# Side-chain changes in a nanobody designed against an ArnR1-like domain

The target is an ArnR1-like winged helix-turn-helix domain-containing protein from Methanosarcinaceae, possibly just one domain of it.

Target sequence: MEELIGFVTGNNNRKKLLSVLGSKKEMDADRIAKTMHVFRPSVDKIIEEMMEKELLERQGDNYRLTELGITVERTIQNI

Starting nanobody: QVQLVESGGGLVQAGGSLRLSCAASGSISGVINMGWYRQAPGKQRELVAAILRQGRIFYADSVKGRFTISRDNAKNTVYLQMNSLKPGDTAVYYCNLISAEDPDTPMYWGQGTQVTVSS

The two are predicted to dock like this:
């Protein structure tokens, strides 16, 4: 858990992505990029990193927080 | 509405053990995790342990190898077995859960149970 929190909080765009998806919202990568004001290639890389950590999952063309991702997001909000 | 009731806290000497319990009741559909946080006076609240619905378990580095979280799904109860207790474990321990029944995925908290570890 502390390792995952450090991974997210060590990068502002990881924090932003986690926050954007922090309710049970589903968003495709284009909408994520627009919402975060970040170029699409950078968003794609952040998505891949966070999926490797099992914080996000893909559903069709959309991305959402896993149950682990929600747990990490709520933990960051409450510490 | 979810109610969380913690029990099992108390005073123990360093090196001792305690077992905390937390029973969840009410609208418990969609619970995605249960866990324990702690807060000592003048310190930030910290996650101690969590168990996700699929069974994945997390511990704070400071308690690994000493604390064990477990769950009884039939009773919606989570346990924290605390062994080799140290004075630094002194805190109010809070049971917590996250529910996905509501789209806002709210957090629910118990009222806390005091754990005091004497030298």

The site centers on the target's C-terminal helix, including Glu67, Leu68, Ile70, Thr71, Arg74, Thr75 and Asn78, with Met1, Glu2 and Glu54 nearby. Numbering is sequential along each chain, without an antibody scheme. All structures and binding effects here are computed, not measured. Each variant is built from and compared with the current lead, initially the starting nanobody.

## 1. Position 107

Changing methionine 107 to glutamate in CDR3 is predicted to stabilize the complex greatly. Methionine rests against target Arg74 and Asn78, whereas glutamate hydrogen-bonds to Asn78, as framework Tyr37 now does too. Binder Thr105 loses contact with target Ile70. A carboxylate plausibly suits this polar, positively charged patch, and the variant becomes the current lead.

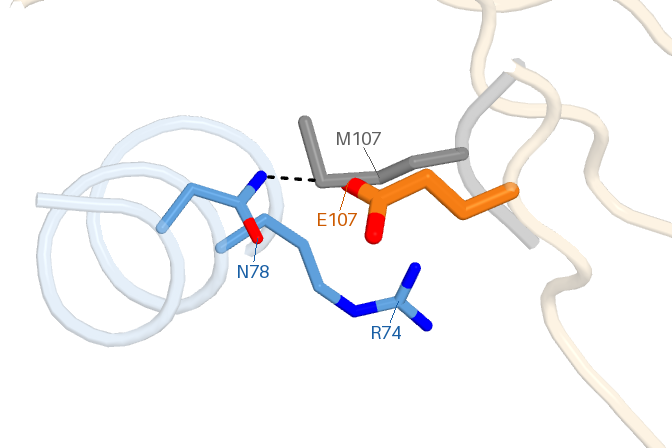
Methionine 107 to glutamate near target Arg74 and Asn78, with the old side chain gray, the new one orange and target residues blue. In every panel, a dashed line is a polar contact in that particular model; the discussion ignores those that don't recur across predictions.

## 2. Positions 53 and 59

Arginine 53 to methionine with tyrosine 59 to phenylalanine, both in CDR2, ranks far worse. Arg53 forms a salt bridge with target Glu67, while neutral methionine offers only a backbone hydrogen bond. Either residue at 59 merely grazes target Glu2. The lost charge pairing is the likelier cause, although binder Asp102 gains a salt bridge with target Lys25.

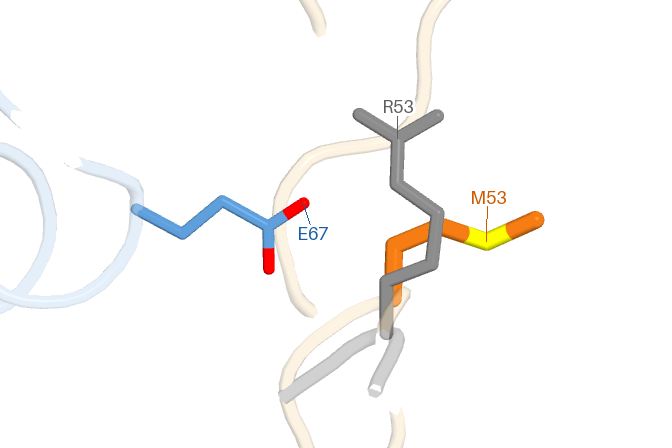
Arginine 53 to methionine beside target Glu67.

## 3. Positions 58 and 105

Together, phenylalanine 58 to leucine in CDR2 and threonine 105 to leucine in CDR3 are predicted to destabilize the complex. Leu58 still touches target Met1 and Leu68. Leu105 keeps the backbone hydrogen bond to target Arg74 and adds contact with Ile70. These contacts do not explain the decline.

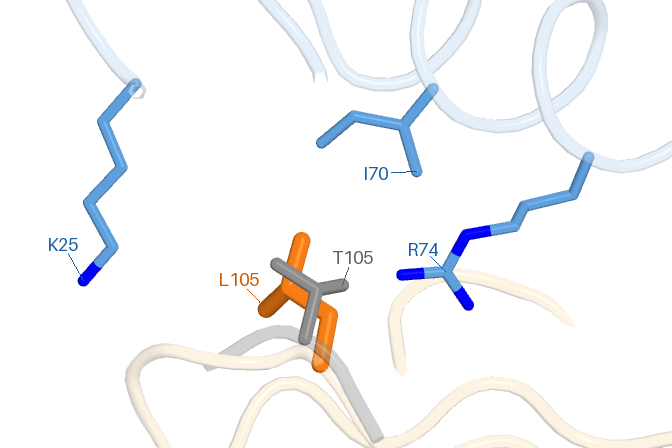
Threonine 105 to leucine with target Lys25, Ile70 and Arg74.

## 4. Positions 52 and 98

The variant with leucine 52 to valine in CDR2 and isoleucine 98 to leucine in CDR3 ranks far worse. In the current lead, Leu52 lies against target Leu68 and Ile98 against target Arg74. Both changes preserve hydrophobic character, yet no reliable binding arrangement emerges, so the new contacts are unknown.

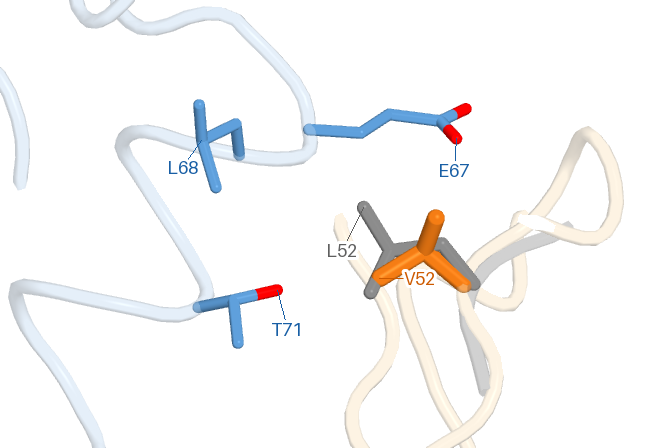
Leucine 52 to valine, overlaid on the earlier pose, near target Glu67, Leu68 and Thr71.

## 5. Position 52

Leucine 52 to valine alone is predicted to destabilize the complex greatly. The placement is again uncertain, so this change could account for the preceding result. Valine is shorter and branches closer to the backbone, and with its present neighbors it may fit poorly against target Leu68.

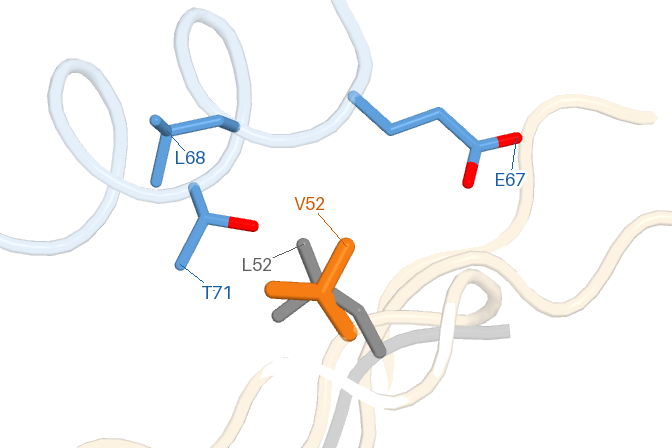
Leucine 52 to valine with target Glu67, Leu68 and Thr71.

## 6. Positions 52 and 53

Combining leucine 52 to glutamine with arginine 53 to tyrosine ranks far worse. The model cannot dock this variant with confidence. A polar amide replaces the hydrophobic partner of target Leu68, and tyrosine cannot form the salt bridge with target Glu67. Either could be responsible.

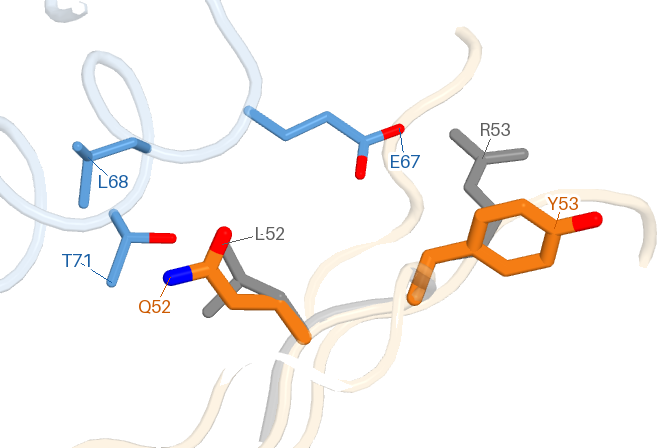
Leucine 52 to glutamine and arginine 53 to tyrosine, overlaid on the earlier pose, near target Glu67, Leu68 and Thr71.

## 7. Positions 32 and 58

Isoleucine 32 to methionine in CDR1, with phenylalanine 58 to alanine, is predicted to destabilize the complex greatly. No dependable pose results. Ile32 ordinarily contacts target Glu67 and Ile70, and Phe58 covers target Met1 and Leu68. Alanine may leave that surface uncovered, though the more flexible methionine could also contribute.

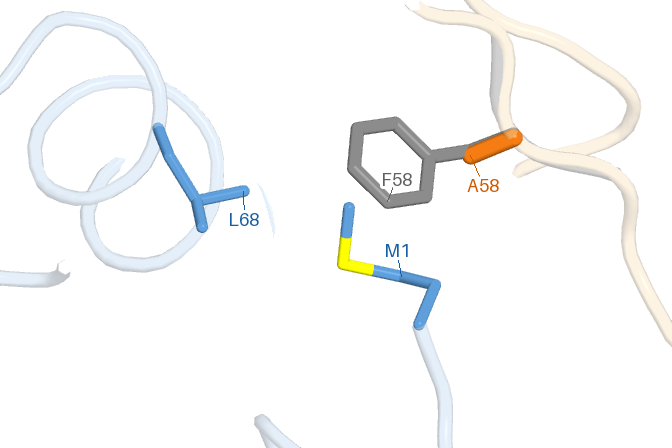
Phenylalanine 58 to alanine, overlaid on the earlier pose, near target Met1 and Leu68.

## 8. Positions 33 and 98

Asparagine 33 to serine in CDR1, with isoleucine 98 to leucine, ranks better. Asn33 hydrogen-bonds to target Thr71, which the shorter serine only brushes. Leu98 retains isoleucine's contact with target Arg74 and also reaches Ile70. Broader hydrophobic packing may outweigh the lost bond, but neither change is isolated. Both join Glu107 in the current lead.

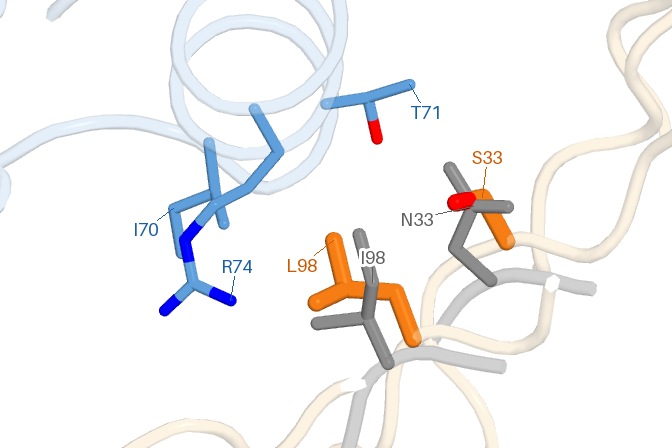
Isoleucine 98 to leucine and asparagine 33 to serine with target Ile70, Thr71 and Arg74.

## 9. Positions 32 and 52

With isoleucine 32 to leucine and leucine 52 to isoleucine, the design ranks far worse. Leu32 still meets target Glu67 and Ile70, while Ile52 keeps target Leu68 and adds Thr71. The contacts offer no explanation, though the altered branching may fit less well.

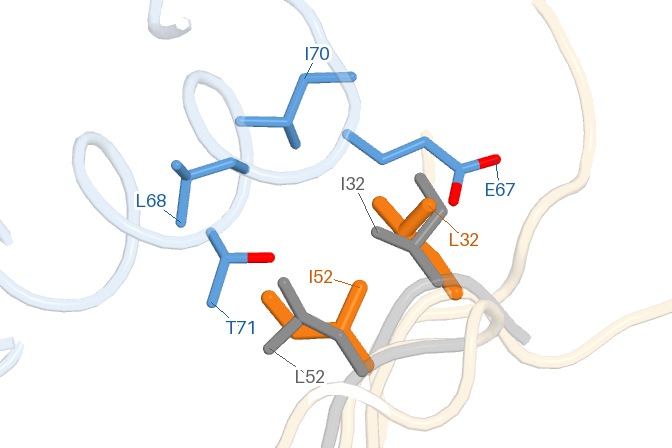
Isoleucine 32 to leucine and leucine 52 to isoleucine with target Glu67, Leu68, Ile70 and Thr71.

## 10. Positions 33 and 105

Serine 33 to isoleucine plus threonine 105 to serine is predicted to destabilize the complex greatly. The binding geometry becomes uncertain. In the current lead, Ser33 sits near target Thr71, and Thr105 hydrogen-bonds to target Lys25 and, through its backbone, Arg74. Serine preserves the hydroxyl at 105, so crowding by isoleucine at 33 is a plausible but untested cause.

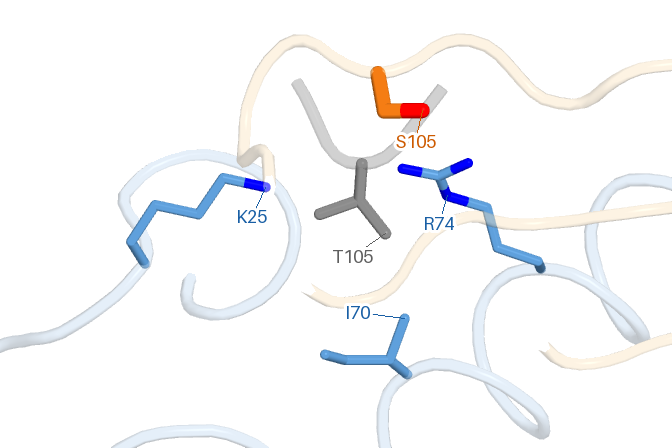
Threonine 105 to serine, overlaid on the earlier pose, near target Lys25, Ile70 and Arg74.

## 11. Positions 56 and 105

Arginine 56 to glycine in CDR2, alongside threonine 105 to isoleucine, ranks worse. Glycine gives up the salt bridge with target Glu54. Ile105 keeps the backbone bond to target Arg74 and leans on Lys24, Ile70 and Arg74, but hydrogen bonds to target Lys25 disappear from both this position and binder Pro103. The added packing apparently does not offset the polar losses.

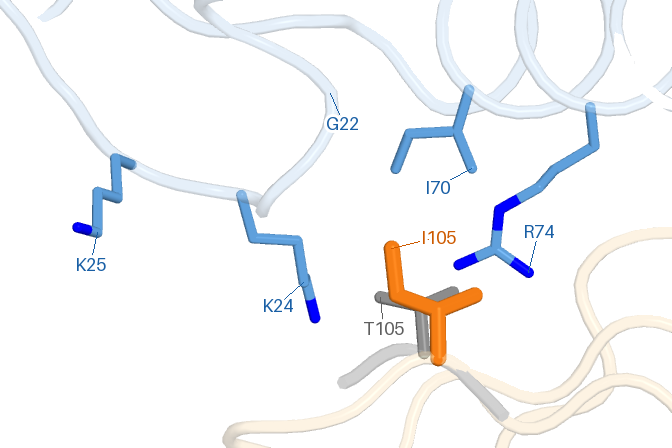
Threonine 105 to isoleucine with target Lys24, Lys25, Ile70 and Arg74.

## 12. Position 58

On its own, phenylalanine 58 to leucine is predicted to destabilize the complex. Both side chains contact target Met1 and Leu68. Binder Glu107 even gains a salt bridge with target Arg74, and binder Tyr37 packs against target Thr75. The contacts leave the result unexplained, although leucine may fill this space less fully beside the current neighbors.

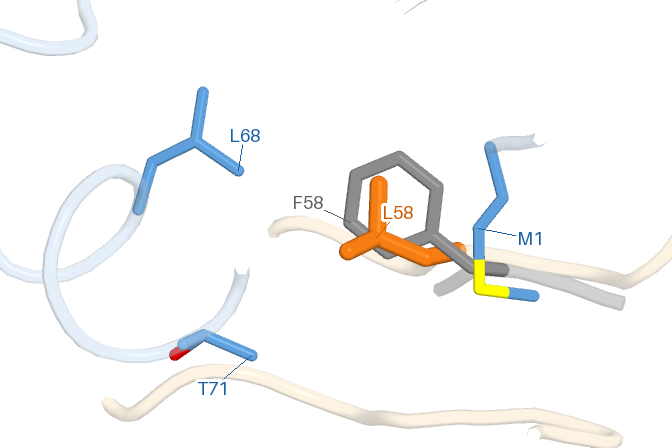
Phenylalanine 58 to leucine with target Met1, Leu68 and Thr71.

## 13. Positions 54 and 107

Pairing glutamine 54 to serine in CDR2 with glutamate 107 to glycine ranks far worse. Serine loses glutamine's hydrogen bond to target Glu67, and glycine loses glutamate's to target Asn78. The backbone bond from binder Pro103 shifts from target Lys25 to Arg74. The result agrees with a useful role for Glu107, though both changes may contribute.

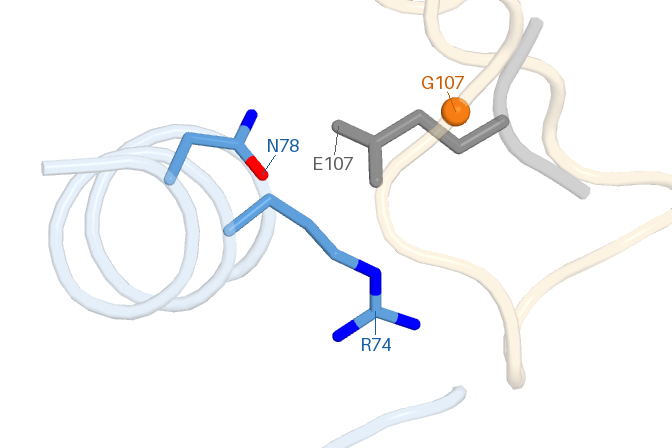
Glutamate 107 to glycine near target Arg74 and Asn78.

## 14. Positions 58 and 98

Phenylalanine 58 to lysine and leucine 98 to phenylalanine together are predicted to destabilize the complex greatly. The variant finds no convincing placement. Lysine would bring a charge to hydrophobic target Met1 and Leu68, while an aromatic ring may be too bulky for leucine's place against target Ile70 and Arg74.

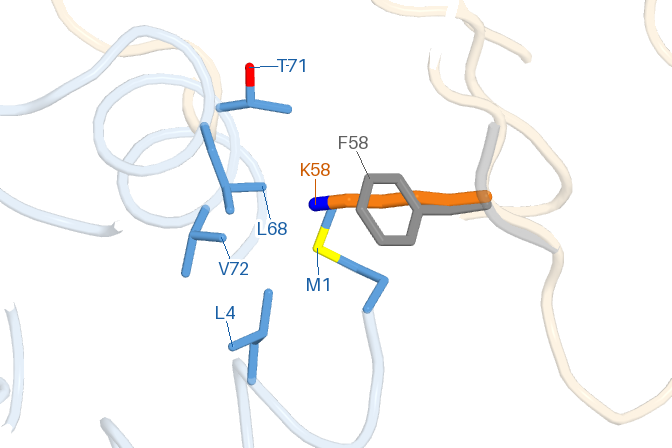
Phenylalanine 58 to lysine, overlaid on the earlier pose, near target Met1, Leu4, Leu68 and Val72.

## 15. Positions 52 and 58

Leucine 52 to valine with phenylalanine 58 to leucine ranks better. Val52 contacts target Glu67 and Thr71 as well as Leu68, and Leu58 keeps target Leu68 while trading Met1 for Glu2. Binder Ser33 now hydrogen-bonds to target Thr71, binder Tyr37 packs against target Thr75, and binder Asp61 no longer sits close to the like charge of target Glu2.

Each change ranks worse alone, although the single valine change is tested only before Ser33 and Leu98 are present. The smaller side chains may together let the nanobody settle more snugly on the helix. Both enter the current lead.

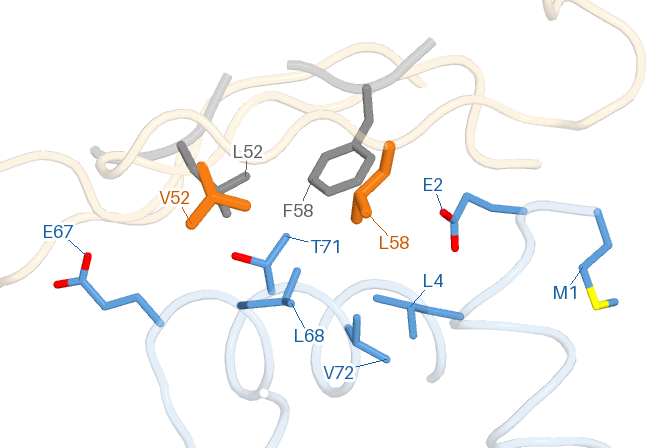
Phenylalanine 58 to leucine and leucine 52 to valine with target Met1, Glu2, Glu67, Leu68 and Thr71.

## 16. Positions 52 and 98

Valine 52 to glutamine with leucine 98 to serine is predicted to destabilize the complex greatly. No trustworthy pose remains. Polar groups replace the hydrophobic side chains facing target Leu68 and Ile70, which probably weakens packing, though the two effects cannot be separated.

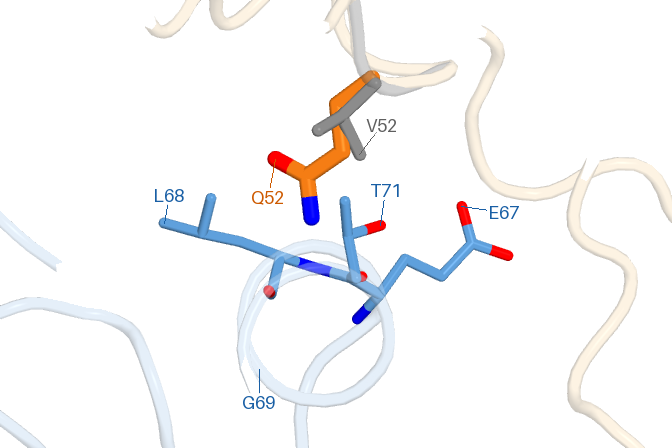
Valine 52 to glutamine, overlaid on the earlier pose, near target Glu67, Leu68 and Thr71.

## Final design and target preferences

The best design is variant 15, carrying Ser33, Val52, Leu58, Leu98 and Glu107. It ranks far better than the start, and its interface is predicted with confidence.

Final sequence: QVQLVESGGGLVQAGGSLRLSCAASGSISGVISMGWYRQAPGKQRELVAAIVRQGRILYADSVKGRFTISRDNAKNTVYLQMNSLKPGDTAVYYCNLLSAEDPDTPEYWGQGTQVTVSS

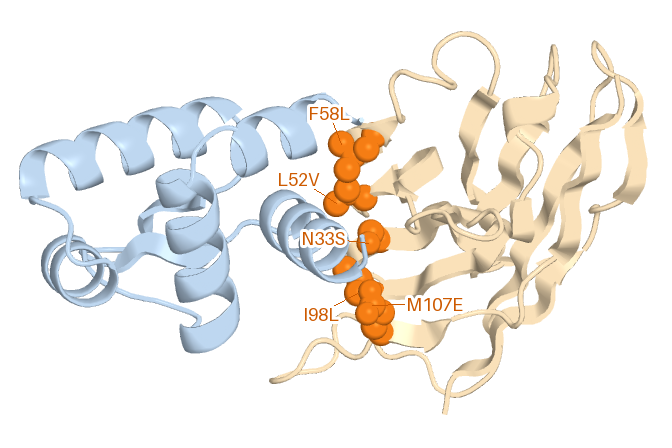
The final complex, with the target pale blue, the binder pale orange and side chains that differ from the start as orange spheres.

The predictions favor closely fitted aliphatic side chains along the target helix: binder Val52 and Leu58 together over target Leu68, and binder Ile32 and Leu98 against target Ile70. Small, polar binder Ser33 suits target Thr71 in this setting.

Around that core, they favor complementary polar groups. Binder Arg53 and Arg56 pair with target Glu67 and Glu54, and binder Asp104 and Thr105 hydrogen-bond to target Arg74. Binder Glu107, the clearest single gain, bonds to target Asn78, supported by framework Tyr37, Arg45 and Trp109.

Variants that remove those salt bridges, put polar or charged groups at binder positions 52, 58 or 98, or place hydrophobic residues at 105 all rank worse, although each includes a second change. The predictions also discourage shrinking 52 or 58 alone, and favor treating these neighbors as a pair.